# Reading a nanobody interface, one swap at a time

The target was an anti-sigma factor antagonist from Dactylosporangium. Its binding site combined a short loop with neighbouring helices, where hydrophobic side chains lay among polar and charged ones.

Target sequence: MTDGIATGTVGGCVVVTPTGALDVATSPELHSLLHQTLDDGETRLVLDLSQVDFIDSTALRVLVSIHKRLREGGGFAVVCPHARIRRIFDLTALDRVLTLTDTVDEALEALSRPQP

Starting nanobody sequence: EVQLLESGGGLVQPGGSLRLSCAASGFTFSDYDMSWVRQAPGKGPEWVSGIFAVLGSTYYARSVKGRFTISRDNSKNTLYLQMNSLRAEDTAVYYCARSILRIGYGDVGVDADYRGQGTLVTVSS

Computed backbone of the complex, before any changes:
């Protein structure tokens, strides 16, 4: 209702959960929150889109910026269970770049594995 | 300020080809999805093709798929549309647009926040 973006720590990862629309009006707040989280020293981040019912490509630029920051020493996973919302990742081919999962638990598992 | 300048339009016979260019300035071109939109005389605007900023994937209206090719050169801040096998129904003013892909409330949509002045393409025998 009045909550735009929820945050919490689960399994050593910060889990960020926006609600509603991720568009030109709301993406700046998400951008600031996610980058501040990384500025505060967090290295593993889960973005949970399960409560998002609208997304545009301004949000994708935010996700790419976070992906770039975490590529070299952290982990970034995106929870996107709804096929309708997942289509923006398919159309842009970001599904080949980002770690997309159906659940927070799957995301946490993906970020807990040691890299080769 | 955002500026988009289209060029390359002209008169061409059916079956012919044209290449449109759009010079972009006033924004970080590589960060934005870009589209071509056309408007035939007496009709509303019709989305033609788009190219995404991330990874450069392309998308086409059914009416032009297989005949038109969108591309971009981020080092030159330029968007292109190669139009082949042109038909009379392709006659329109073609606009370069800075766009936003959206998904929600139903189908995929494309919004444009800026567009240029357009370049006229006339396909006539």

Each round made one swap in the template, meaning the best design so far. All structures and binding outcomes here were computed estimates, and none was measured. Numbering runs sequentially along each chain, with no antibody scheme applied.

## Around the three CDR loops

Round 1 made S57H in the binder's CDR2, where serine had rested against target T92 and hydrogen-bonded to its backbone. Binding-wise, the variant was predicted to be essentially unchanged, so the template stayed. Histidine lost the bond but touched target T92 and A93, while binder V54 reached target V64, perhaps compensating.

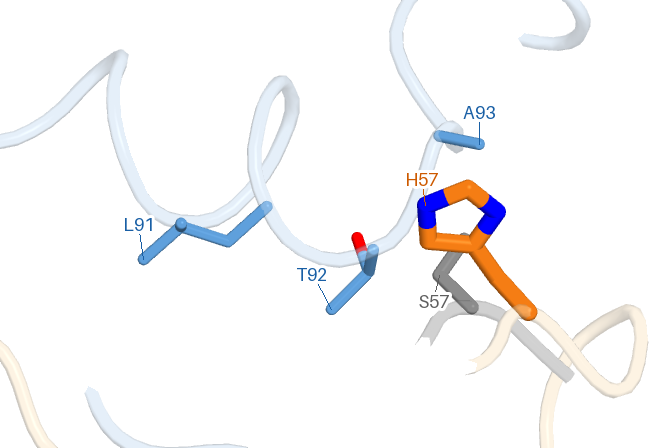
Binder swap S57H near target L91, T92 and A93, with the old side chain gray, the new one orange and target residues blue. Throughout, dashed lines are the polar contacts of just the one model drawn; some don't hold up in repeat predictions, and the text doesn't count them.

Round 2 tried I100E in CDR3, replacing an isoleucine that lay against target D56 and T58. With I100E, the binder was predicted to grip the target worse. Its placement became uncertain, but a negative charge beside target D56 was a plausible source of repulsion.

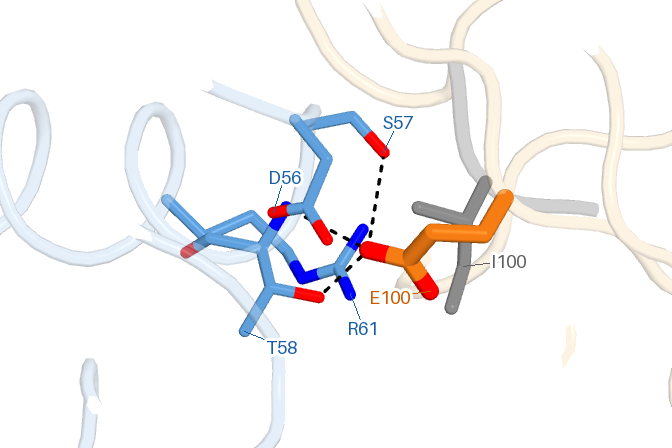
Binder swap I100E with target D56, S57, T58 and R61.

Round 3 revisited the binder serine bonded to target T92, with S57T. The variant showed about the same modelled binding and was not kept. Threonine preserved both the hydrogen bond and the packing, presumably because it too carries a hydroxyl.

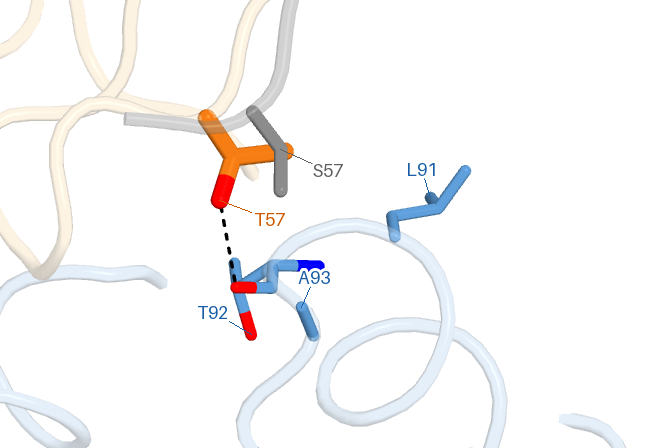
Binder swap S57T beside target L91, T92 and A93.

Round 4 made D31Q in CDR1, where aspartate only grazed target R61. The prediction classed it as affinity-preserving, leaving the template in place. Glutamine made similarly faint contact, suggesting that the negative charge here contributed little.

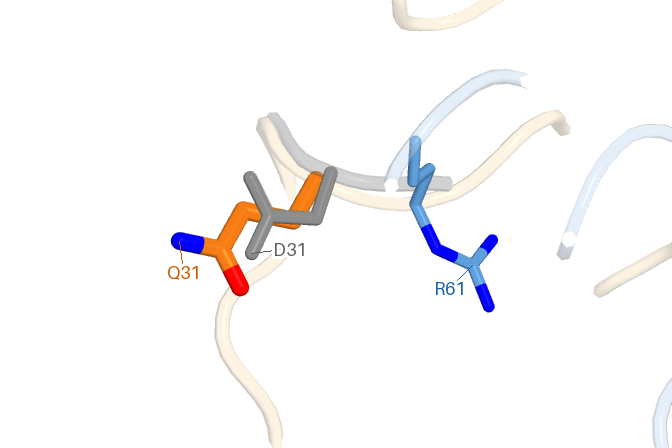
Binder swap D31Q near target R61.

Round 5 tested S99Q at a CDR3 position with no consistent target contact. The variant was expected to bind less strongly. No reliable bound arrangement emerged, so contacts could not explain the drop, though the longer side chain may have disturbed the loop's shape.

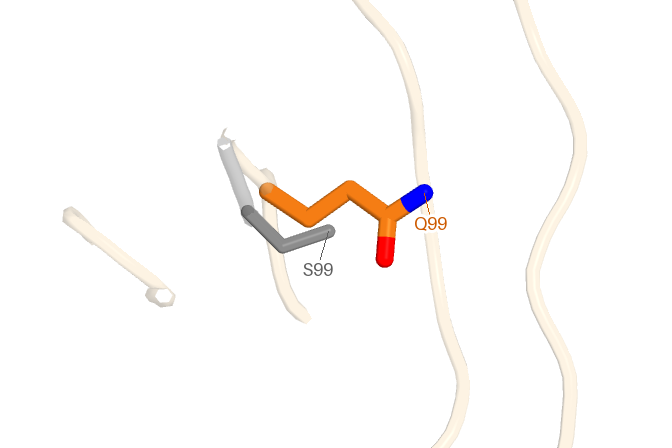
Binder swap S99Q, with no target residue near enough to draw.

Round 6 introduced D33Y in CDR1, whose aspartate had hydrogen-bonded to the target's S57. In the presence of D33Y, computed binding appeared diminished. The tyrosine could not be placed with confidence, and its bulky, neutral ring was probably a poor substitute for a compact carboxylate.

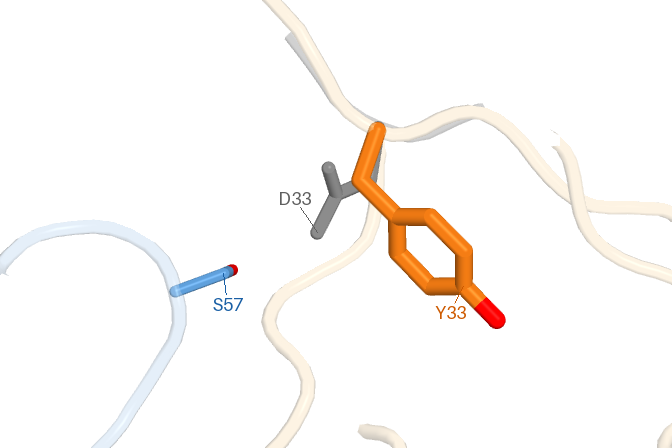
Binder swap D33Y beside target S57.

## CDR3 along the target's loop

Round 7 made R102Y, still on the starting design, where the binder's arginine lay against target F54 and D56. Binding-wise, the variant was predicted to be improved, and it became the template. Tyrosine kept those neighbours. Elsewhere, binder D107 gained a salt bridge to target R87, while binder L101 lost contact with target I88 and L91. An aromatic ring may have suited target F54 better than a flexible arginine did.

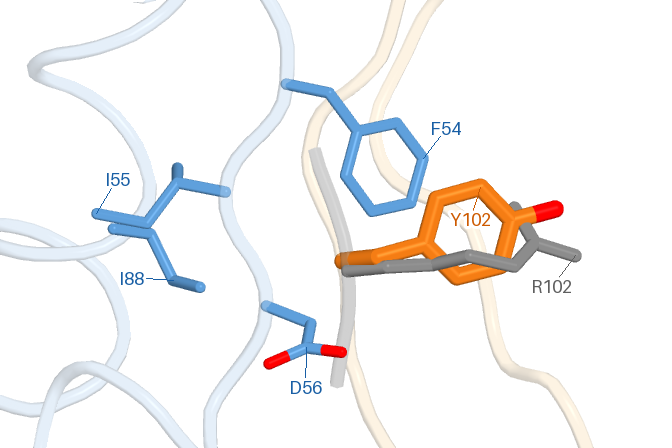
Binder swap R102Y with target F54, I55, D56 and I88.

Round 8 tried Y105D, replacing a binder tyrosine that leaned on target D53 in this template. With Y105D, the modelled grip was about the same, and the swap was set aside. Aspartate just brushed target R84, and binder D107 lost its salt bridge, suggesting that neither this ring nor that bridge was essential.

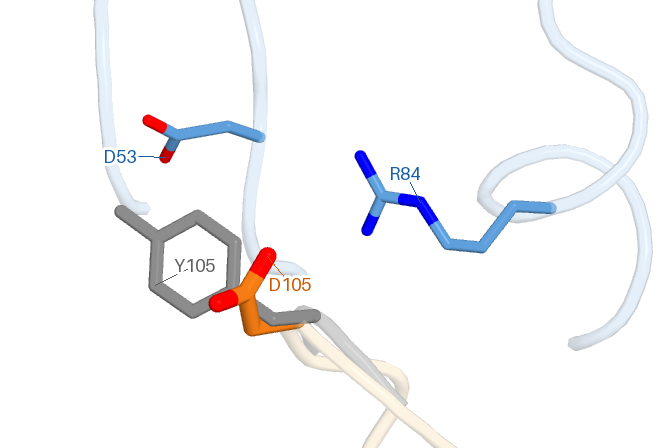
Binder swap Y105D near target D53 and R84.

## CDR1 and CDR2 against the helices

Round 9 made F52A in CDR2, removing a ring that had touched target L91 and T92. The variant showed roughly unchanged predicted binding and was not adopted. Alanine hardly reached target T92, and binder D107 lost its salt bridge, but binder L101 regained target I88, possibly offsetting the losses.

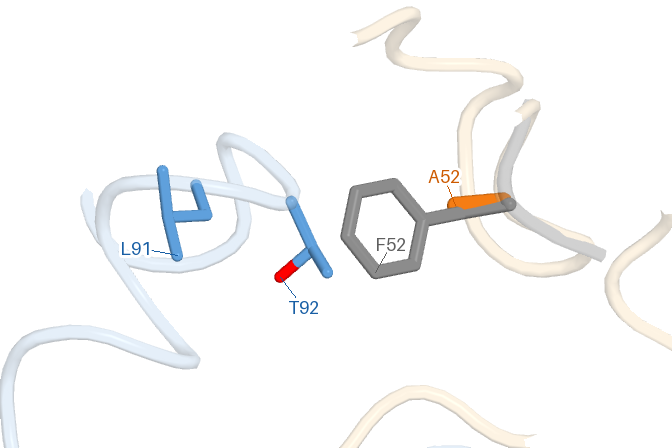
Binder swap F52A beside target L91 and T92.

Round 10 applied D33N to the binder aspartate that bonded with target S57. The prediction classed it as strongly affinity-lowering, with no dependable bound structure. Asparagine is nearly the same size as aspartate but neutral, like the earlier tyrosine, so the charged carboxylate was probably what mattered.

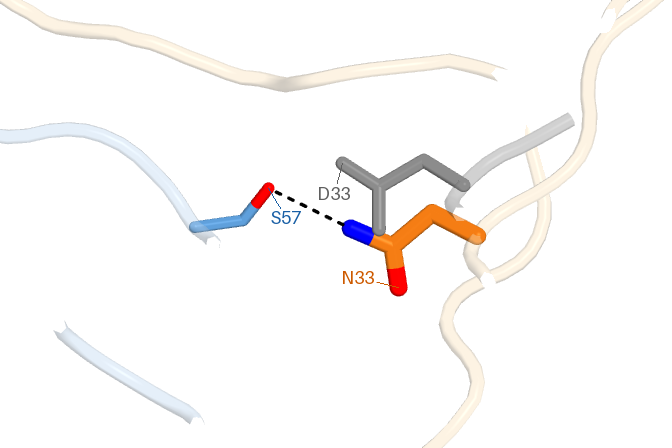
Binder swap D33N with target S57.

Round 11 tested D31W, at a binder position whose backbone now hydrogen-bonded to target R61. The variant was expected to bind about as strongly, so aspartate stayed. Tryptophan kept the same bond, and a contact made through the backbone would explain why this position accepted such different side chains.

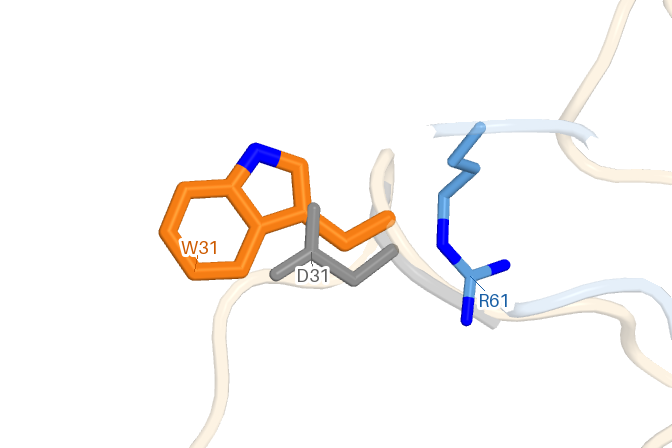
Binder swap D31W near target R61.

Round 12 made S57L, replacing the binder serine that touched and hydrogen-bonded to target T92. In the presence of S57L, modelled binding appeared greatly diminished, and the binder's position was unresolved. Histidine had been tolerated despite its bulk and the missing bond, so leucine's lack of polarity or its particular shape seemed the likelier problem.

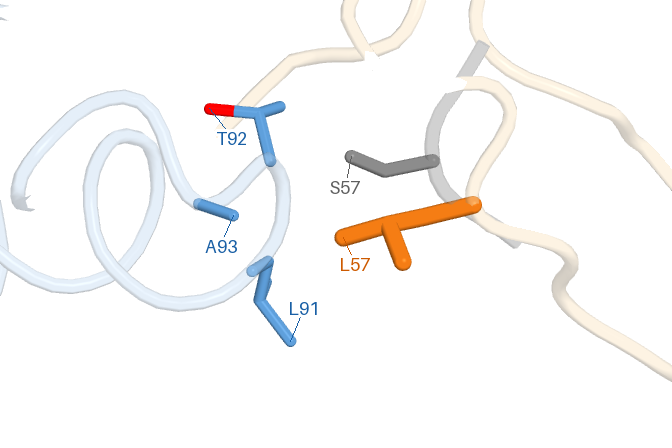
Binder swap S57L with target L91, T92 and A93.

Round 13 tried V54T in CDR2, where valine nestled among target L60, R61, V64 and L94. Binding-wise, the variant was predicted to be impaired. Threonine lost target L94 but retained the others. Since the two side chains have similar shapes, the cost probably came from putting a hydroxyl into largely hydrophobic surroundings.

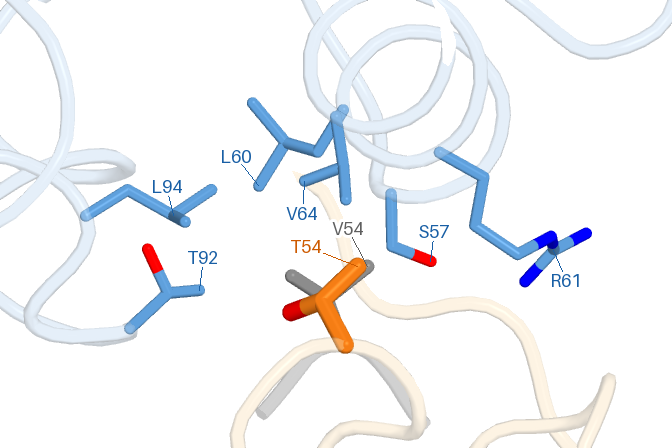
Binder swap V54T among target L60, R61, V64 and L94.

## CDR3 and CDR2 around the target's R84 to T92 stretch

Round 14 introduced G104P in CDR3, where the glycine backbone had hydrogen-bonded to target R84. With G104P, the binder was predicted to grip the target worse. Proline made no lasting contact, and binder D107 lost its salt bridge. Binder I103 gained target L91 but lost its backbone bond to target I55 and its contact with R84. Proline's rigid ring likely forced the loop out of register.

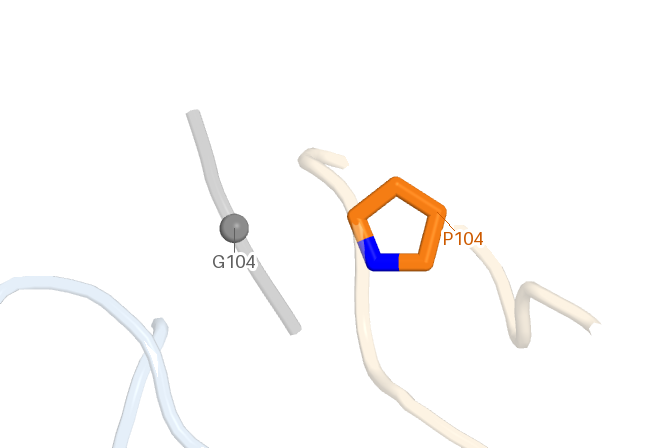
Binder swap G104P, with the old binder laid onto the new pose and no target residue close enough to draw.

Round 15 made F52L, changing the CDR2 ring that rested on target L91 and T92. The variant showed better computed binding and became the template, with R102Y retained. Leucine touched only target T92. Binder L55 moved from target L94 to V64 and V97, binder V54 let go of target L60, and binder L101 regained target I88. Leucine may have let its neighbours settle while supplying packing that alanine could not.

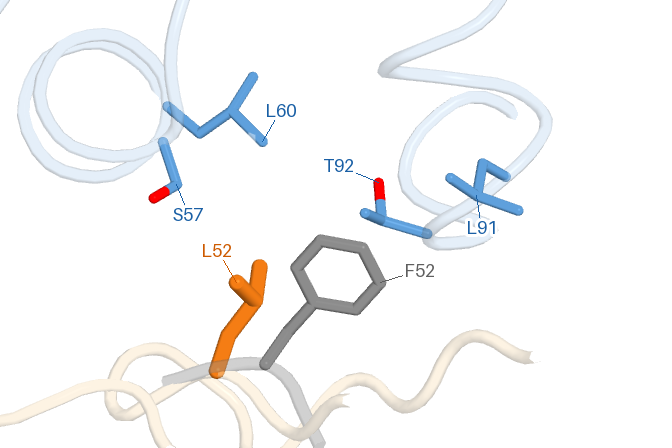
Binder swap F52L with target S57, L60, L91 and T92.

Round 16 tested I103T in CDR3. The isoleucine had paired backbone to backbone with target I55 and sat against target R84, I85 and I88. The prediction classed the swap as strongly affinity-enhancing, and it was kept. Threonine preserved the pairing and the contacts with target I85 and I88, and added a hydrogen bond to the backbone of target R84. Binder V108 also reached target R87. Threonine's hydroxyl probably satisfied a polar backbone group while its methyl maintained the packing.

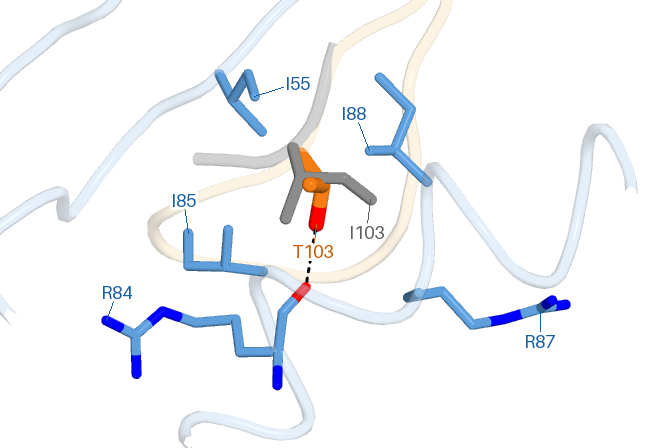
Binder swap I103T among target I55, R84, I85, R87 and I88.

## The whole interface

The best design carried F52L, R102Y and I103T. Its predicted binding was far better than the start's, and its interface was modelled with confidence.

Best sequence: EVQLLESGGGLVQPGGSLRLSCAASGFTFSDYDMSWVRQAPGKGPEWVSGILAVLGSTYYARSVKGRFTISRDNSKNTLYLQMNSLRAEDTAVYYCARSILYTGYGDVGVDADYRGQGTLVTVSS

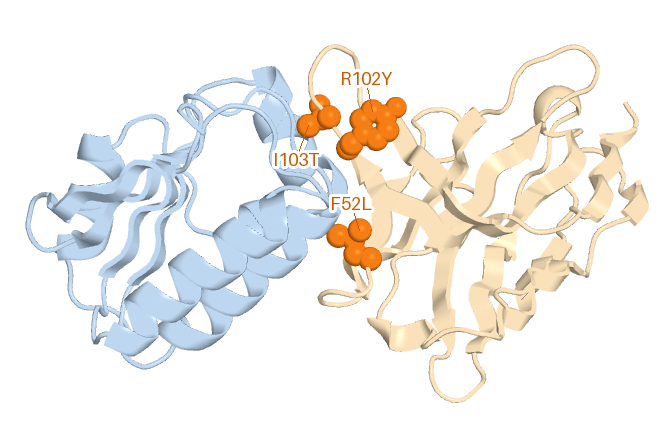
The whole final complex, with the target pale blue, the binder pale orange and the side chains changed by F52L, R102Y and I103T as orange spheres.

Against this target, the predictions favored a CDR3 held by backbone hydrogen bonds, linking binder L101, T103 and G104 to target S57, I55 and R84, respectively. Along that loop they preferred a small serine at 99, hydrophobic isoleucine at 100, aromatic tyrosine at 102 and, especially, threonine at 103, which could both pack and hydrogen-bond.

Elsewhere on the binder, they favored aspartate at 33 facing target S57, a medium-sized leucine at 52, nonpolar side chains at 54 and 55 against target V64, and a polar residue at 57. Binder positions 31 and 105 tolerated the swaps tried. The changes to avoid were a neutral replacement at 33, a hydroxyl at 54, leucine at 57, a longer side chain at 99, negative charge at 100 and proline at 104.